# Fitting a minibinder to a moss BAG protein

A tyrosine sits at one end of this binding site, and a largely helical surface of methionines, other greasy side chains and scattered charges stretches away from it. The target is a BAG domain-containing protein from Bryopsida, and the binder is a helical design of 76 residues.

Target sequence: MSGRNSALEAPASTVLAATIIQAHWRGSVLRRTSPLEKLQIIHQVRQDLKDHIQVLADAAQFEKLCADPKERLRWSECAMTLLLRLDSIQGAHAYVRDVRKVTSKEVIAFQEIIDSTAKDASSDVIRRALKSTLTMFRNMDHILER

Starting binder: MDLEEFQKKLAEFTEKVRKSDKSIAEKYNELIKWADEYGKRHPDLKWVIQFAKLQLEHAYKKAVAHILLKELEEEE

All structures here are computed, and so is every verdict on binding; nothing is measured. Each mutant is made from the best binder so far, the template, and compared with it.

## 1. A65D

Q: Ala65, in the binder's third helix, rests against target Tyr95. Does A65D bind more tightly than the template?

A: No, it is predicted to bind far less tightly. No reliable pose emerges, so we can only infer that a charged group is unwelcome against the ring.

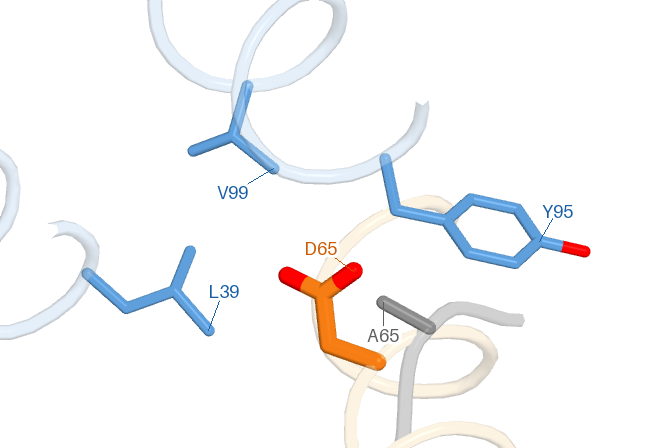
A65D near target Leu39, Tyr95 and Val99, with the old side chain gray, the new one orange and target residues blue. Here and below, any dashes link polar atoms that lie close in one sampled model; only those that persist from model to model count as bonds in the text.

## 2. A65V

Q: Should A65V, which puts a branched hydrocarbon at the same Tyr95 contact, go forward?

A: No, it seems to undermine predicted binding. Valine touches target Leu39 as well as Tyr95, but binder Trp47, His58 and Ala59 lose contacts further along. Together with A65D, this suggests a snug spot suited to a small, nonpolar residue.

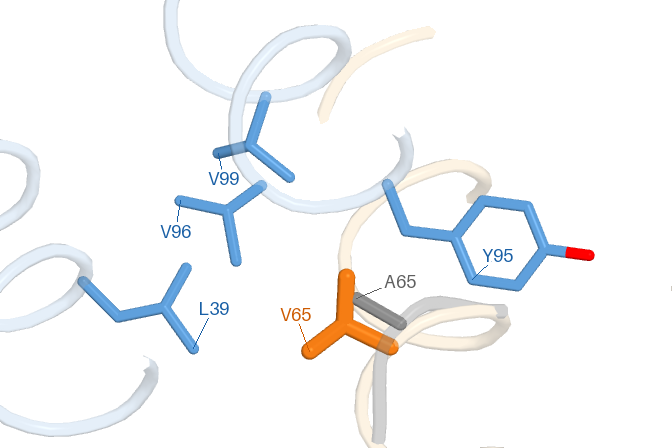
A65V near target Leu39, Tyr95, Val96 and Val99, with the old binder laid onto the new pose.

## 3. A63T+L68E

Q: In helix 3, Ala63 grazes target Leu144 and Leu68 leans on target Tyr95. Does A63T+L68E help?

A: Yes, predicted binding goes up, and this becomes the template. Both new residues keep the old partners, while binder Ile24 gains Leu144, Val64 gains Tyr95 and Ala59 loses Leu144. Glutamate may rest its stem on the ring with its charge in water, but neither mutation can be credited alone.

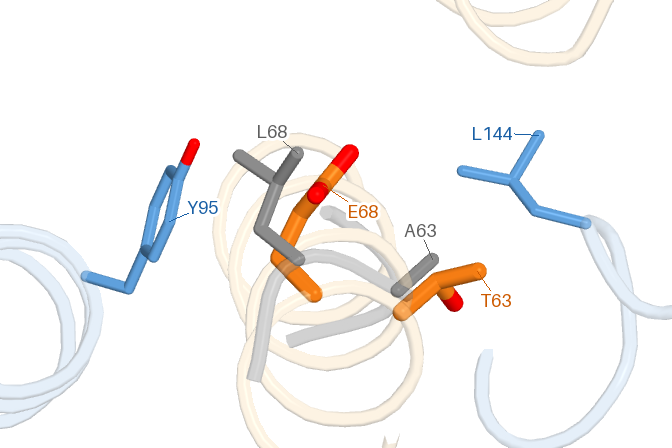
A63T+L68E with target Tyr95 and Leu144.

## 4. K70V

Q: Lys70, late in helix 3, has no lasting contact with the target. Does K70V tighten binding?

A: No, the prediction is about level, and lysine stays. Valine reaches target Leu36, but this peripheral contact apparently adds little.

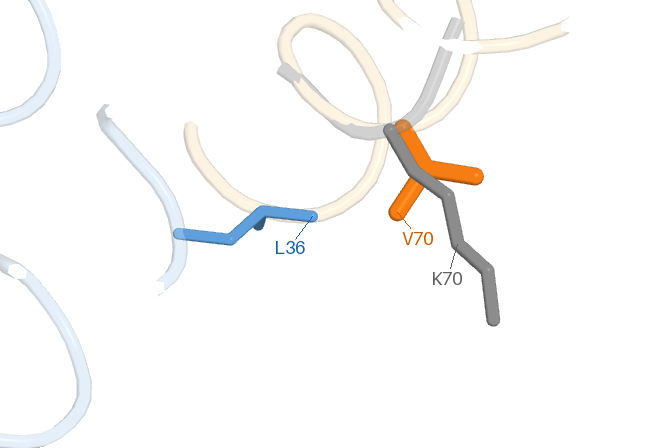
K70V beside target Leu36.

## 5. Q55L

Q: Gln55, midway along helix 3, hydrogen-bonds to the backbone of target Thr133 and lies against Met136, Phe137 and Met140. Is Q55L worth keeping?

A: Yes, it boosts predicted binding and joins the template. Leucine gives up the hydrogen bond, keeps the greasy neighbours and adds target Glu106. Burying a polar amide here probably costs more than its hydrogen bond repays.

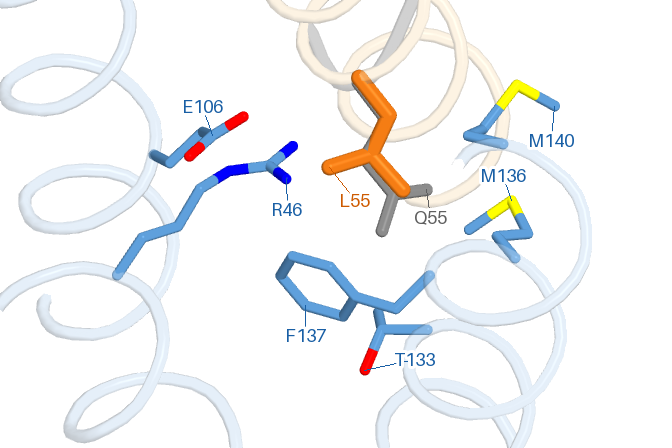
Q55L among target Glu106, Thr133, Met136, Phe137 and Met140.

## 6. T14A+W47H

Q: Thr14 in helix 1 touches target Ile143, and Trp47 in helix 3 covers target Ala109, Ile113, Ala129 and Thr133. Does T14A+W47H improve matters?

A: No, modelled binding is worse, so the template stands. Ala14 still reaches Ile143, but His47 has no stable partner, and binder Gln7, Leu10 and Val48 lose contacts. The smaller ring is the suspect, though this pair cannot establish that.

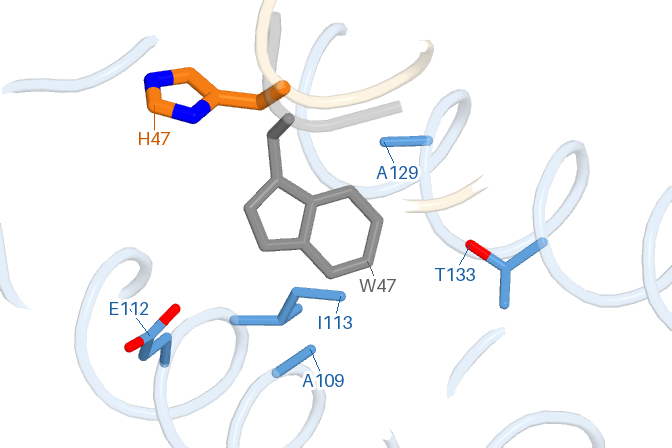
W47H near target Ala109, Ile113, Ala129 and Thr133.

## 7. W47H+A52G

Q: Trp47 covers that same patch, and nearby Ala52 sits on target Met136. Does W47H+A52G bind more tightly?

A: No, less tightly by prediction, and it is dropped. His47 again fails to engage, and Gly52 only skims Met136. Glycine also tends to loosen helices, so either mutation could contribute.

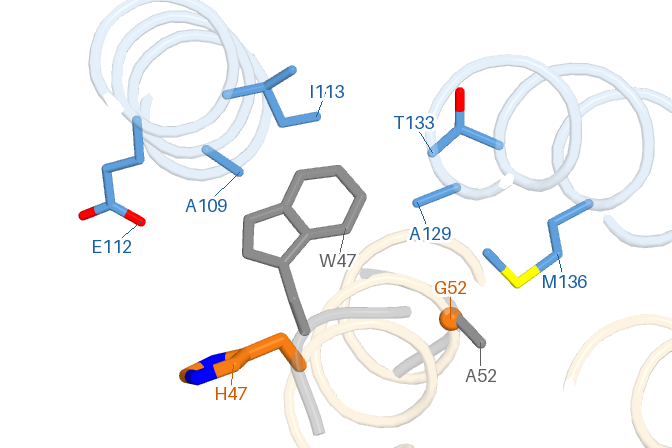
W47H+A52G near target Ala109, Ile113, Ala129, Thr133 and Met136.

## 8. L55I

Q: Leu55 nestles among target Glu106, Met136, Phe137 and Met140. Should L55I be adopted?

A: It is optional: predicted binding seems unaffected, and leucine stays. Isoleucine loses Glu106 but holds the methionines and phenylalanine, suggesting that size and greasiness matter more than branching.

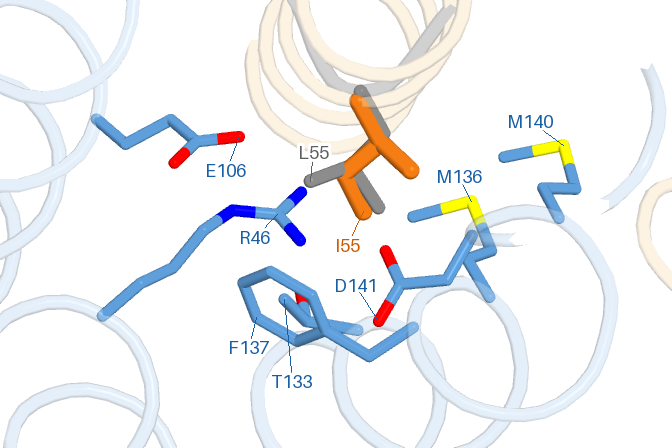
L55I among target Glu106, Met136, Phe137 and Met140.

## 9. A11V

Q: Ala11 in helix 1 just brushes target Asn139. Does A11V make a better binder?

A: No, computed binding stays about the same, as does the template. Valine is similarly marginal against Asn139, so its extra carbons seem to find little to cover.

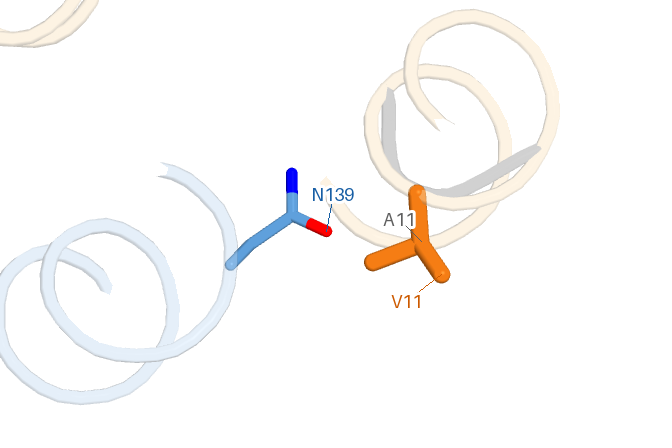
A11V near target Asn139, with the old binder laid onto the new pose.

## 10. W47H

Q: Trp47 spans target Ala109, Ile113, Ala129 and Thr133. Does W47H by itself bind more tightly than the template?

A: No, it is expected to bind less tightly, so tryptophan stays. Histidine lets go of the patch, while binder Val48 loses Ala129 and Phe51 loses Glu106. This mutation alone is enough to hurt, probably because histidine is too small and polar to replace the broad indole ring.

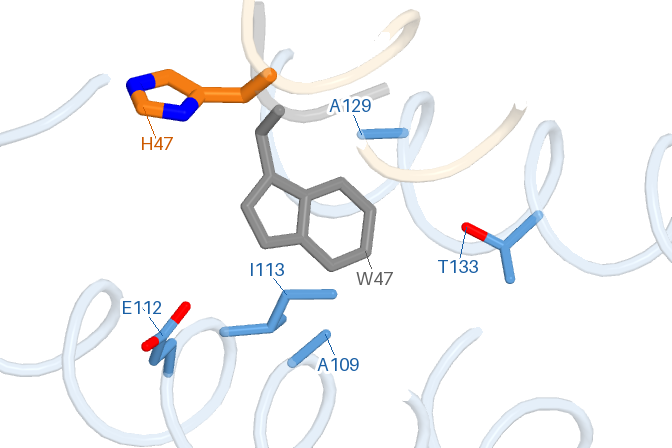
W47H with target Ala109, Glu112, Ile113, Ala129 and Thr133.

## 11. K61R

Q: Lys61 in helix 3 lies along target Asp98 and Val99, forming a salt bridge with Asp98. Should K61R go forward?

A: It is optional, with predicted binding little changed, and we keep lysine. Arginine touches both residues without the salt bridge, so that pairing looks dispensable.

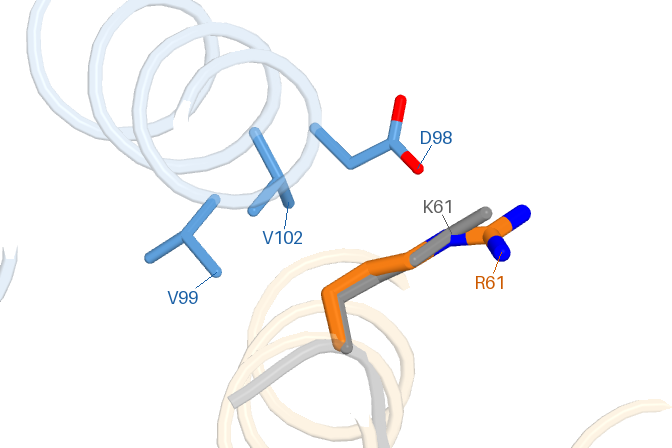
K61R near target Asp98, Val99 and Val102.

## 12. E30L

Q: Glu30 in helix 2 makes no sustained target contact. Does E30L help?

A: No, modelled binding holds steady and the template is unchanged. Leucine finds no partner either, which likely explains the indifference.

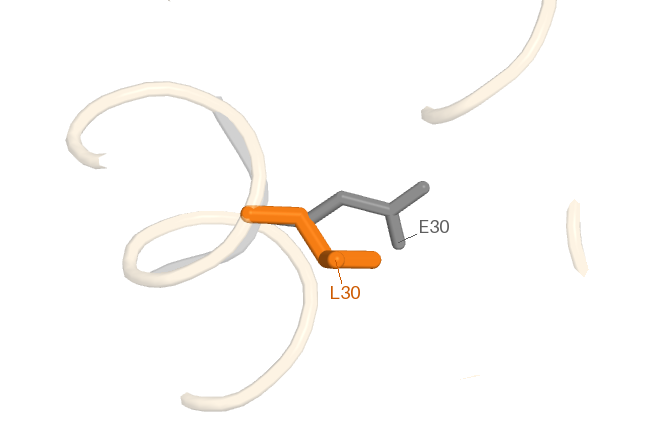
E30L, with no target residue close enough to draw.

## 13. F51L+K62Q

Q: In helix 3, Phe51 contacts target Glu106, Ala109, Thr133, Met136 and Phe137, while Lys62 sits near the like-charged target Arg46. Does F51L+K62Q tighten the grip?

A: No, predicted binding is much weaker, and the pair is discarded. Leu51 gains Ile113 but loses Ala109, Met136 and Phe137; Gln62 touches Leu144, and helix 1 contacts shift. Removing a repulsion should help in principle, so the lost aromatic ring is the likelier cause, though the two are not tested separately.

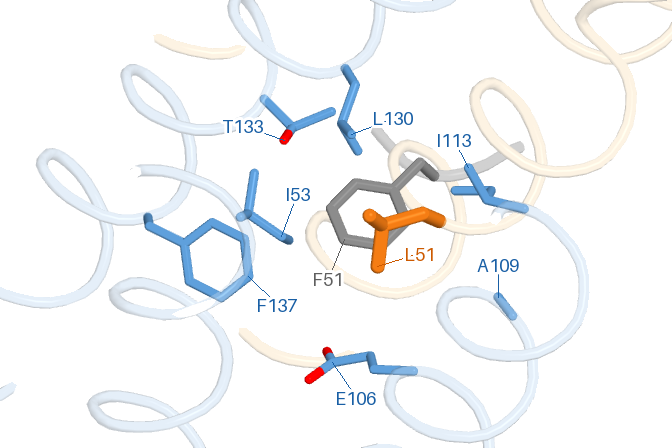
F51L among target Glu106, Ala109, Ile113, Thr133 and Phe137.

## 14. L10Y+L72P

Q: Leu10 in helix 1 rests on target Met136 and Met140, and Leu72, late in helix 3, meets target His93. Is L10Y+L72P worth keeping?

A: No, it badly undermines computed binding. Neither new residue holds a contact, and binder Phe51 now meets target Ile53, suggesting a shifted pose. Tyrosine may be too bulky and proline may disrupt the helix; the blame cannot be divided.

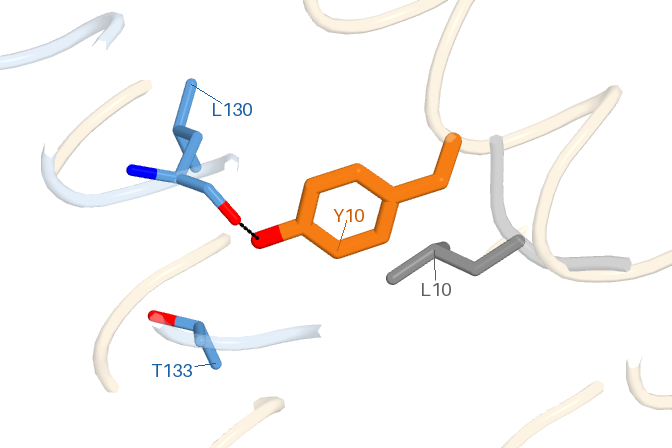
L10Y near target Leu130 and Thr133, with the old binder laid onto the new pose.

## 15. L55Y

Q: Leu55 fills the space between target Glu106, Met136, Phe137 and Met140. Does L55Y make it bind better?

A: No, predicted binding falls sharply, and leucine remains. Tyrosine keeps the greasy partners, but binder Trp47 loses Ala109 and Thr133, and Phe51 loses Glu106. A large, polar-tipped ring probably pushes these neighbours out of place, where leucine and isoleucine fit.

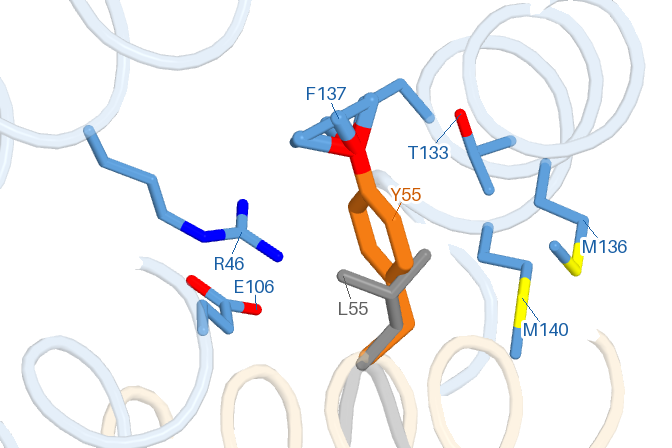
L55Y among target Glu106, Thr133, Met136, Phe137 and Met140.

## 16. V64I

Q: Val64 in helix 3 flanks target Tyr95. Does V64I bind more tightly?

A: No, about as tightly in the model, so valine stays. Isoleucine meets the same ring, and its extra carbon appears tolerated without benefit.

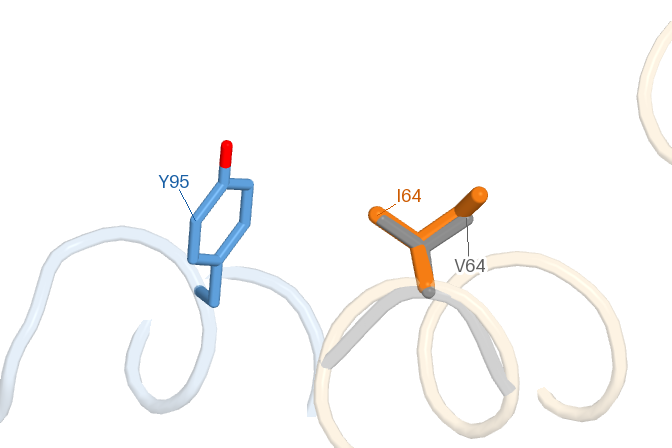
V64I against target Tyr95.

## 17. L3P

Q: Leu3, at the start of helix 1, touches target Arg128 and Ser132. Should L3P go forward?

A: It is optional: predicted binding seems unaffected, and the template stands. Proline trades Ser132 for Ala129, and binder Asp2 forms a salt bridge with Arg128. A helix's first turn often accepts proline, which may explain the tolerance.

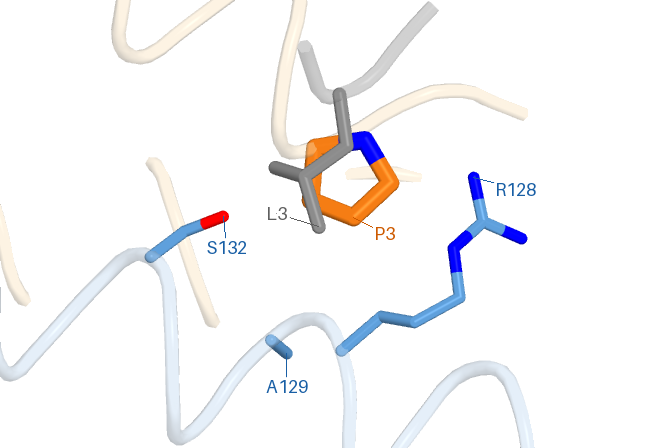
L3P near target Arg128, Ala129 and Ser132.

## What this target wants

The best design is A63T+L68E+Q55L. It is predicted to bind better than the start, with a confidently modelled interface.

Final binder: MDLEEFQKKLAEFTEKVRKSDKSIAEKYNELIKWADEYGKRHPDLKWVIQFAKLLLEHAYKKTVAHIELKELEEEE

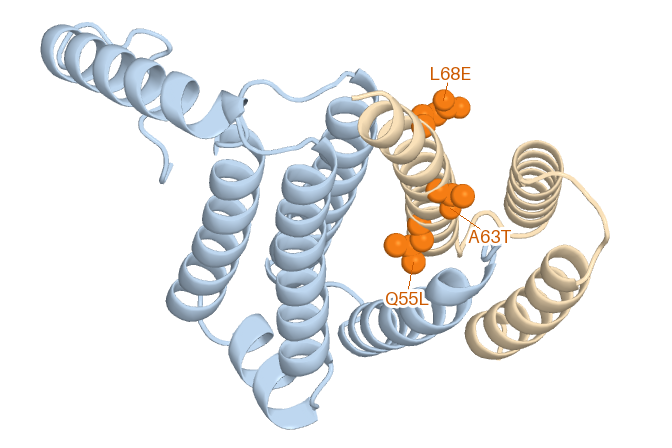
The final complex, with the target pale blue, the binder pale orange and side chains that differ from the start as orange spheres.

The predictions favor an interface carried by the binder's third helix. Position 55 wants a medium aliphatic side chain, leucine or isoleucine, against target Met136, Phe137 and Met140. Position 47 favors tryptophan over the Ala109 and Ile113 patch, and position 65 favors little alanine beside Tyr95.

Binder Phe51 and Leu10 also look worth keeping, though that evidence comes from double mutants, as does the support for Thr63 and Glu68. Binder His58 hydrogen-bonds to target Arg46 and Thr103, but its importance is untested.

The predictions argue against glutamine and especially tyrosine at 55, histidine at 47, and charge or extra bulk at 65. The changes at 3, 11, 30, 61, 64 and 70 make little computed difference, so a well-fitted hydrophobic centre appears to matter more than added contacts at the rim.